User: How can a small protein grip a surface made of flat aromatic rings, short alanines and exposed backbone? That is the problem at this site on a Hymenobacter nucleotide kinase, and I have a 66-residue minibinder for it.

Target: MVIHLLSGPIRSGKTTRLRRWAAGRPDVAGLLMPTDAHGRRYFLDMATGLQWPASARPGQWPVVSIGRFQFAPAAFGWANAALSGAAEAPPAWLVVDEIGPLELRGAGLAPALRQLLEAETRPQHLVLVVRAALVEQVMQHFGLARWPVVPFREQR

Starting binder: QEEVKKQLREIIELLERKIKENPERKKYYERKIFGLKVFLGMKIPEELLEDTDERLSKLKKEIEND

The two are predicted to dock like this:
């Protein structure tokens, strides 16, 4: 397995790049976290096109807070299940968008990512979206140095 | 909610037939089946039902055109 890190500043268009790169590629699957026109985040299962809002709505309870942002806990339940399912029939390219502060605390997508990294059968390529400031911490936390780690590059 | 779950089951059956017809694409269709089964096993929030219906209709057409 080769790990491809897609890193960059917040709002650098990383999810849009991944969607465009993945278009028309049946060997790519995984989980994206796009932002809608109102700044709300949602999870997208690339295999089915199904979506689940990640941002909590006004009055929604319970919530998971990261700074000033509030997330719906059920969305992570769905996202972890969807990602674990993609790992059971692994594509050539598995995408995980995004690994960040929640995952460094063992929450967010960490359960499904750990299961993937410990599985007997893994994708040939794993694409991880990680903020540049967190790359070292993410590599240590998940032990990513066990595999070759390279920068993500689209082949246009 | 029962209409969306009926759609989910129908598309799963379609995908199972596609695997029988195209065993070389088994993993491609299995990933879709698994994603649909995850959704089927959950309580879908009321506000997602219309969006889910639209996306399932789009997925079904995509599979039929394979």
């Amino acid at each position: 397995m080769v790990i491809h890190l897609l890193s960059g500043p917040i709002r650098s268009g990383k999810t849009t790049r991944l969607r465009r790169w993945a278009a028309g590629r049946p060997d790519v699957a995984g989980l994206l976290m796009p932002t809608d026109a109102h700044g709300r985040r949602y999870f997208l299962d690339m295999a089915t096109g199904l979506q689940w809002p990640a941002s909590a709505r006004p009055g929604q309870w319970p919530v998971v807070s990261i700074g000033r942002f509030q997330f719906a806990p059920a969305a992570f339940g769905w996202a972890n299940a969807a990602l674990s399912g993609a790992a059971e029939a692994p594509p050539a390219w598995l995408v995980v968008d995004e690994i960040g502060p929640l995952e460094l605390r063992g929450a967010g997508l960490a359960p499904a990512l750990r299961q993937l990294l410990e599985a007997e059968t893994r994708p040939q390529h794993l694409v991880l979206v990680v903020r540049a400031a967190l790359v070292e911490q993410v590599m240590q936390h998940f032990g990513l140095a066990r595999w070759p780690v390279v920068p993500f590059r689209e082949q246009r | 909610q029962e209409e969306v779950k009926k759609q989910l089951r129908e598309i799963i059956e379609l995908l199972e037939r596609k695997i029988k017809e195209n065993p070389e694409r088994k993993k491609y269709y299995e990933r879709k089946i698994f994603g649909l089964k995850v959704f089927l096993g959950m309580k879908i929030p009321e506000e997602l039902l219309e969006d889910t219906d639209e996306r399932l209709s789009k997925l079904k057409k995509e599979i039929e055109n394979d």

Model: Nonpolar side chains can cover such a surface, and polar ones can hydrogen-bond to its backbone. All structures and binding effects here are computed, not measured, and may be mistaken.

User: Each trial mutates the parent sequence, the best binder so far. True or false: isoleucine in place of Leu48 favors binding.

Model: True, as predicted, so this becomes the parent sequence. Leucine in this loop touches the target's Trp52 and Pro53, and isoleucine only Pro53. The binder's Arg55 gains a hydrogen bond to the target's Gly49 backbone, so the benefit may be indirect.

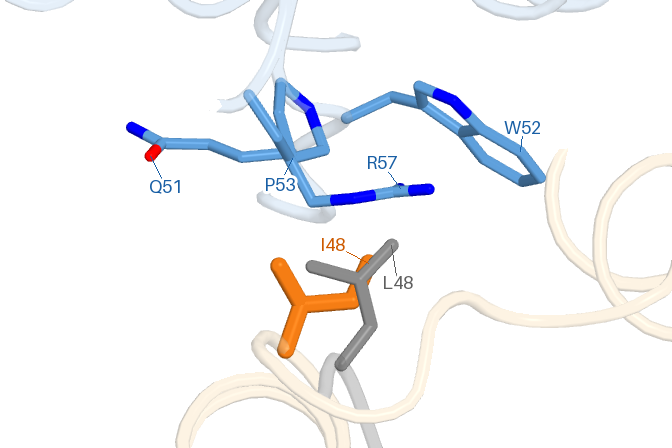
Isoleucine in place of Leu48 near the target's Trp52 and Pro53, with old side chains gray, new ones orange and target residues blue. Here and below, any dashes link polar atoms that lie close in one sampled model; the text counts only contacts that most of the models share.

User: Is a variant with phenylalanine in place of Tyr28, Lys32 and Lys43 worth synthesizing for tighter binding?

Model: No, it is predicted to bind far worse. Tyr28 rests on the target's Pro26, Lys32 hydrogen-bonds to the target's Ala47 backbone, and Lys43 hardly participates. Phenylalanine's ring cannot donate that bond, but the variant has no reliable modelled placement, so the cause is uncertain.

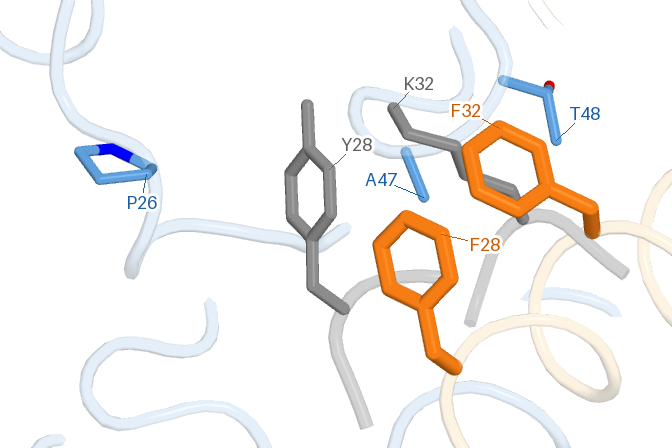
Phenylalanine in place of Tyr28 and Lys32, with the target's Pro26, Ala47 and Thr48.

User: What consequence does isoleucine in place of Val38 have?

Model: Essentially none for predicted binding, so valine stays. Both sit against the target's Ala81 from the binder's second helix, and the extra carbon finds no new partner.

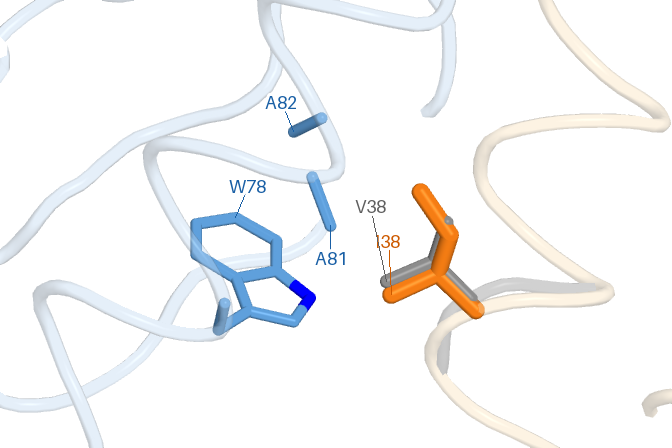
Isoleucine in place of Val38, beside the target's Trp78, Ala81 and Ala82.

User: With histidine in place of Phe34, alanine in place of Gly41 and phenylalanine in place of Met42, would the binder hold on more firmly?

Model: Yes, more firmly in the prediction, and all three enter the parent sequence. Phe34 lies against the target's Gly85 and Glu88; histidine keeps the Gly85 contact and hydrogen-bonds to the backbone there and at Ala81. Phe42 extends methionine's coverage of the target's Trp52 and Trp78 to Gly77 and Ala81. Ala41 makes no lasting contact. Polar pairing and broader packing could both help, but the credit cannot be divided.

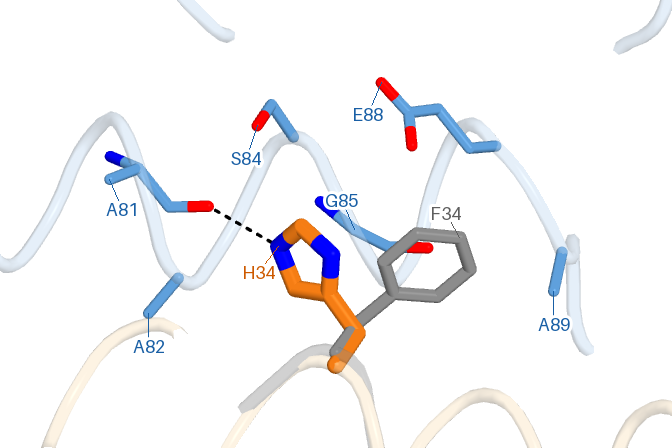
Histidine in place of Phe34, near the target's Ala81, Gly85 and Glu88.

User: Is the interaction reinforced by phenylalanine in place of Leu8, lysine in place of Arg31 and histidine in place of Lys32?

Model: No, it is predicted to be severely undermined. Arg31 hydrogen-bonds to the target's backbone at Pro26 and Ala89; lysine bonds at Pro26 and Val28, giving up Ala89 and the packing against Pro91. His32 keeps the bond to the target's Ala47, and Phe8 settles against the target's Leu50. The binder's His34 also loses a bond. Losing arginine's broad, multi-donor tip is one plausible cause.

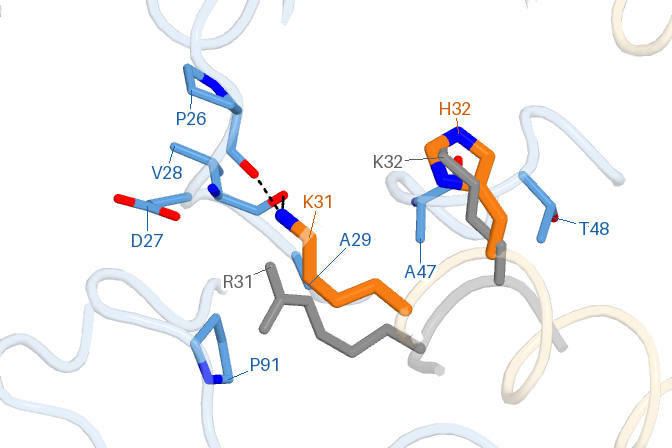
Lysine in place of Arg31 and histidine in place of Lys32, near the target's Pro26, Val28 and Ala47.

User: Stronger or weaker: lysine in place of Tyr28, glutamine in place of Arg31 and phenylalanine in place of Leu56?

Model: Much weaker, by prediction. Lys28 abandons the target's Pro26, Gln31 shifts to bond with the target's Ala86 and Ala89 backbone, and Phe56 meets the target's Leu50 as leucine does. The binder's His34 loses its hydrogen bonds and packing, suggesting that the second helix sits less well.

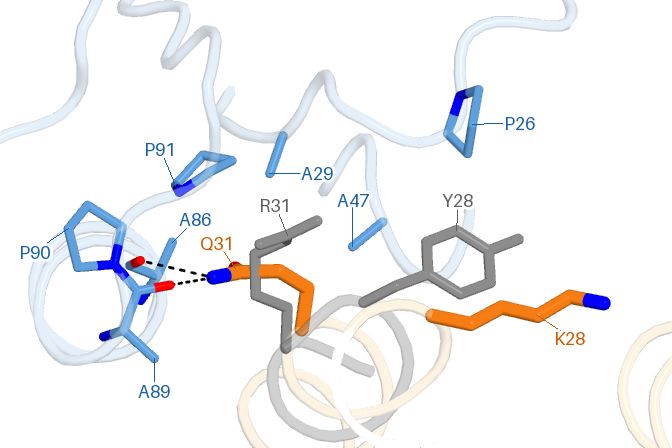
Glutamine in place of Arg31 and lysine in place of Tyr28, near the target's Pro26, Ala86 and Ala89.

User: True or false: valine in place of His34 with methionine in place of Phe39 favors binding.

Model: False; predicted binding is about the same, and the parent sequence stands. Valine still touches the target's Gly85 but forms no hydrogen bonds. Methionine, like phenylalanine, meets the target's Leu50, Trp52 and Trp78. Either histidine's bonds matter little, or the mutations offset each other.

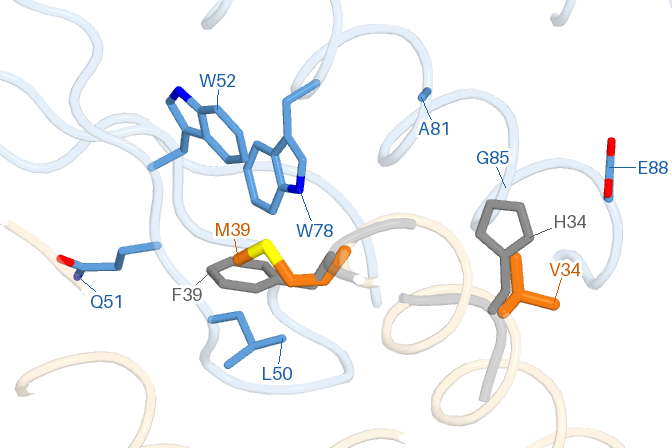
Valine in place of His34 and methionine in place of Phe39, with the target's Gly85, Leu50, Trp52 and Trp78.

User: Is asparagine in place of Lys43 worth making?

Model: Probably not; computed binding looks unchanged, so lysine stays. Either loop residue only grazes the target's Trp52, so the charge seems unimportant.

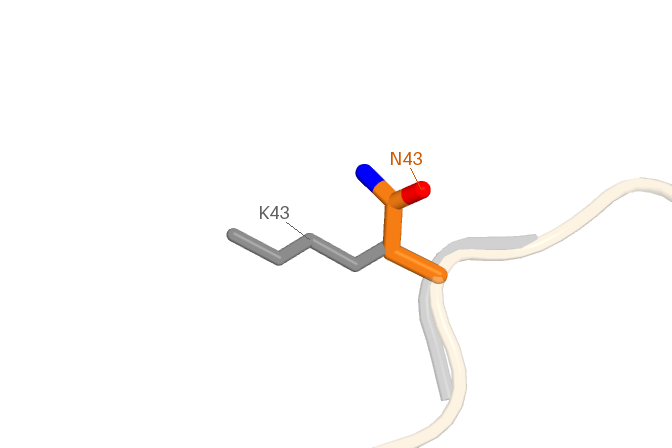
Asparagine in place of Lys43, with no target residue close enough to draw.

User: What follows from aspartate in place of Glu30 and asparagine in place of Leu36?

Model: Predicted binding becomes far weaker, with no trustworthy arrangement of the complex. Glu30 only brushes the target's Ala89, whereas Leu36 leans on the target's Thr48. Losing that nonpolar contact may hurt, and both replacements are also poorer helix formers.

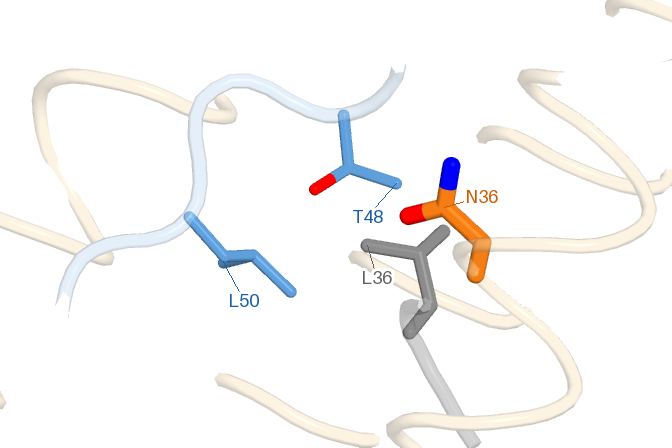
Asparagine in place of Leu36, with the target's Thr48 and Leu50.

User: Would glutamate in place of Arg55 give a firmer hold?

Model: No, a less firm one is expected. From the third helix, arginine lies along the target's Leu50 and Gln51 and hydrogen-bonds to Gln51 and the Gly49 backbone. Glutamate scarcely reaches this strand, probably because it is shorter and cannot donate those bonds.

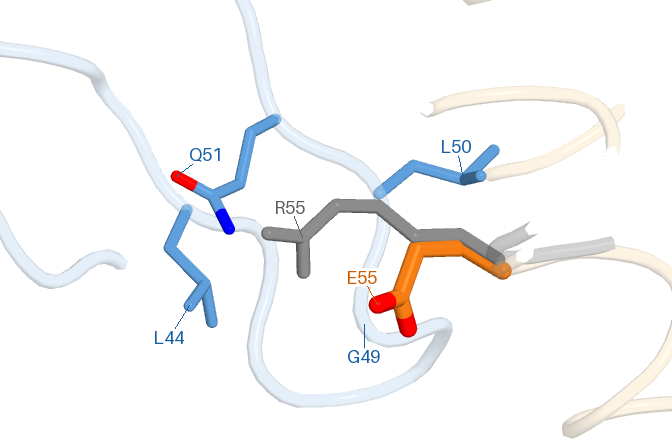
Glutamate in place of Arg55, beside the target's Gly49, Leu50 and Gln51.

User: Do aspartate in place of Gln1 and methionine in place of Phe39 reinforce the interaction?

Model: Yes, the prediction improves, and both join the parent sequence. Neither residue at position 1 has a stable target contact. Met39 retains phenylalanine's partners, the target's Leu50, Trp52 and Trp78, while the binder's Val38 now reaches Trp78 too. A flexible chain may let the surfaces nest better, though methionine brings no net gain alongside Val34 and is never tested alone.

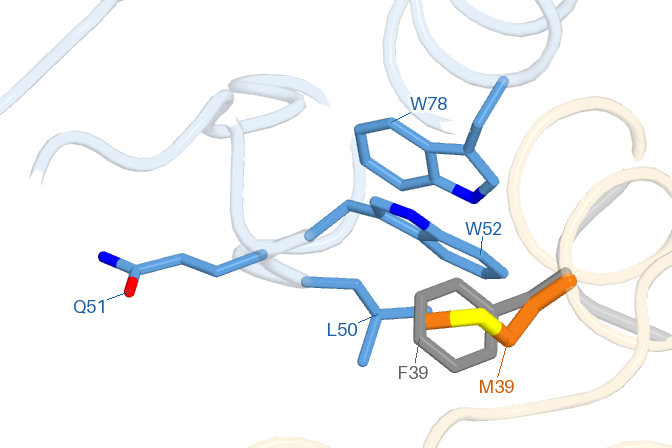
Methionine in place of Phe39, among the target's Leu50, Trp52 and Trp78.

User: Pick stronger or weaker for phenylalanine in place of Met39, glutamine in place of Ile44 and phenylalanine in place of Leu56.

Model: Weaker, by a large predicted margin. Phe39 here keeps only the target's Leu50, losing both tryptophans. Gln44 makes fuller contact with the target's Trp52, and Phe56 stays on Leu50, but the binder's Arg55 loses its hold on the target's Gly49 and Leu50. Phe39 reaches both tryptophans in earlier designs, so the combination probably disturbs the fit.

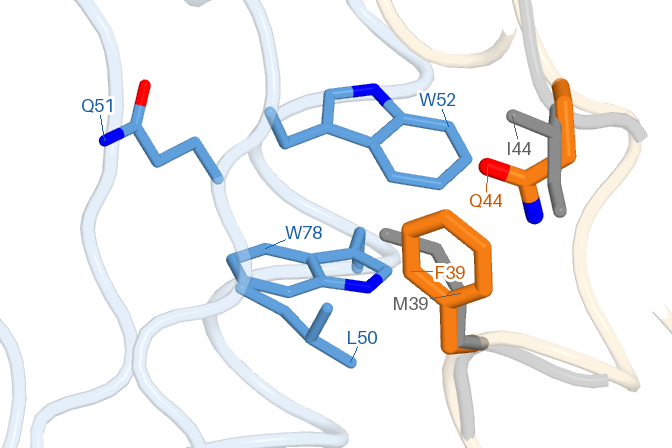
Phenylalanine in place of Met39 and glutamine in place of Ile44, near the target's Leu50, Trp52 and Trp78.

User: True or false: glutamate in place of Leu8, tyrosine in place of Pro45 and asparagine in place of Ile48 favor binding.

Model: False; they are predicted to disfavor it strongly. Pro45 and Ile48 cover the target's Trp52 and Pro53 respectively, and Leu8 skims its Leu50. None of the replacements keeps a steady contact, and the binder's Leu36 and Met39 lose packing too. Uncovering these nonpolar surfaces likely contributes.

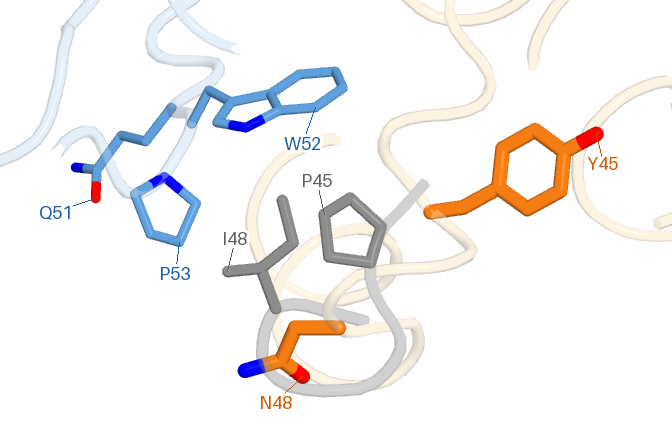
Tyrosine in place of Pro45 and asparagine in place of Ile48, near the target's Trp52 and Pro53.

User: Is it worth synthesizing phenylalanine in place of Arg31, alanine in place of Lys43 and threonine in place of Arg55?

Model: No, modelled binding is worse. Phe31 spreads across the target's Ala29, Ala47, Gly85, Ala86 and Pro91, but forfeits arginine's backbone bonds, now to Ala89 and Pro90. Thr55 touches the target's Gly49 and Leu50 without hydrogen-bonding, and Ala43 remains peripheral. Packing apparently does not replace the lost bonds.

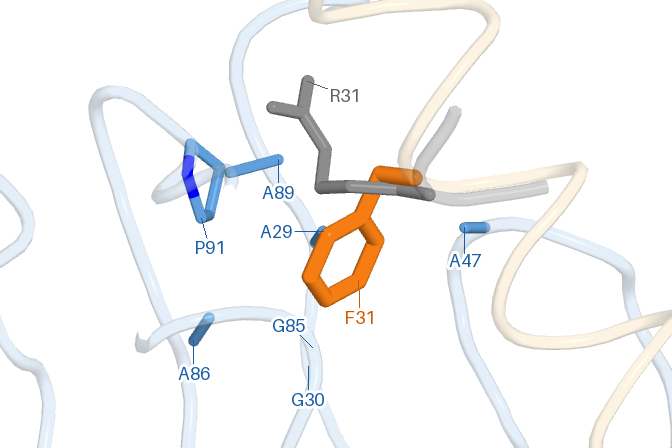
Phenylalanine in place of Arg31, near the target's Ala29, Ala86, Ala89 and Pro91.

User: What do glutamine in place of Glu30 and arginine in place of Leu36 do to binding?

Model: They weaken it greatly in the prediction. Gln30 remains marginal, and Arg36 keeps the contact with the target's Thr48, even adding a backbone hydrogen bond. However, the binder's Tyr28 leaves the target's Pro26, and its Arg55 loses the bond to the target's Gly49. A long, charged residue may fit poorly where leucine sits.

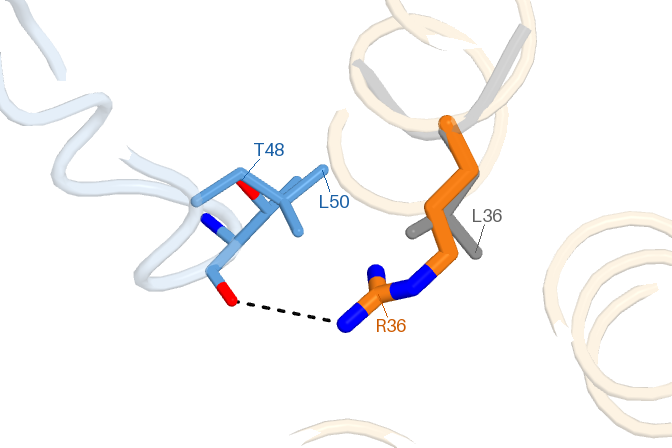
Arginine in place of Leu36, beside the target's Thr48 and Leu50.

User: Would the binder hold more firmly with arginine in place of Lys27, lysine in place of Ile48 and phenylalanine in place of Leu59?

Model: No, less firmly, as modelled. Arg27 touches the target's Pro90 as well as Ala89, while Lys48 and Phe59 retain the target's Pro53 and Thr48 respectively. These contacts do not explain the decline, though the binder's Arg55 again slips off the target's Gly49 and Leu50.

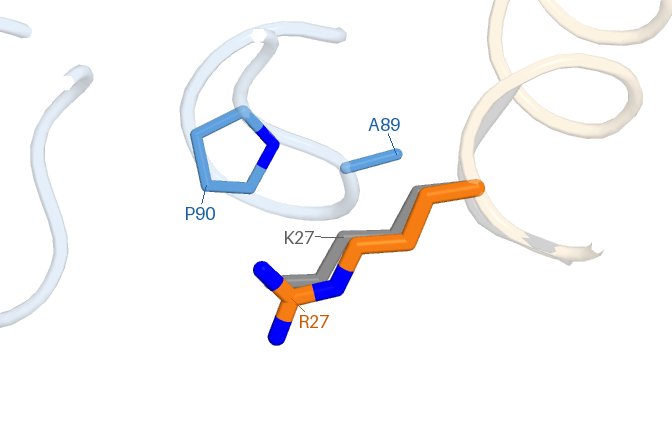
Arginine in place of Lys27, beside the target's Ala89 and Pro90.

User: Which design comes out best, and what does this target want?

Model: The parent sequence carrying Asp1, His34, Met39, Ala41, Phe42 and Ile48 is predicted to bind far better than the start, with a confidently modelled interface.

Final binder: DEEVKKQLREIIELLERKIKENPERKKYYERKIHGLKVMLAFKIPEEILEDTDERLSKLKKEIEND

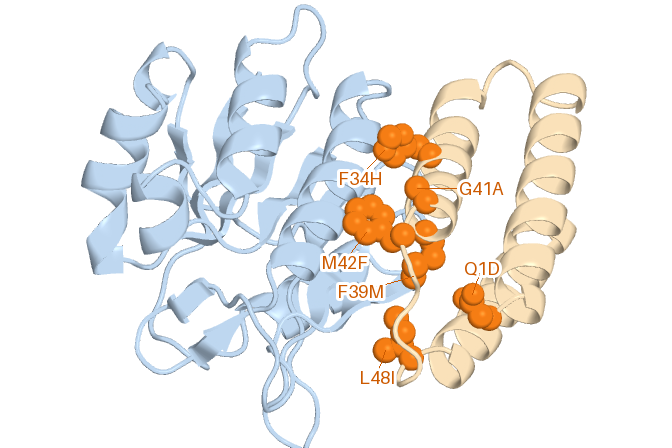
The final complex, with the target pale blue, the binder pale orange and side chains that differ from the start as orange spheres.

The predictions favor nonpolar cover for the target's Leu50, Trp52, Pro53 and Trp78, supplied by the binder's Val38, Met39, Phe42, Pro45, Ile48 and Leu56, with Leu36 and Leu59 against the target's Thr48 and Tyr28 against its Pro26. Around this, they favor hydrogen-bond donors facing the target's backbone: the binder's Arg31, Lys32, Arg55 and, less certainly, His34. Arg55 is preferred to glutamate even though it ends up near the target's like-charged Arg19.

Binder positions 38 and 43 tolerate modest changes. The predictions discourage replacing Arg31 or Arg55, putting polar residues at 36 or 48, and adding bulk at 56, although of these only the loss of Arg55 is tested alone.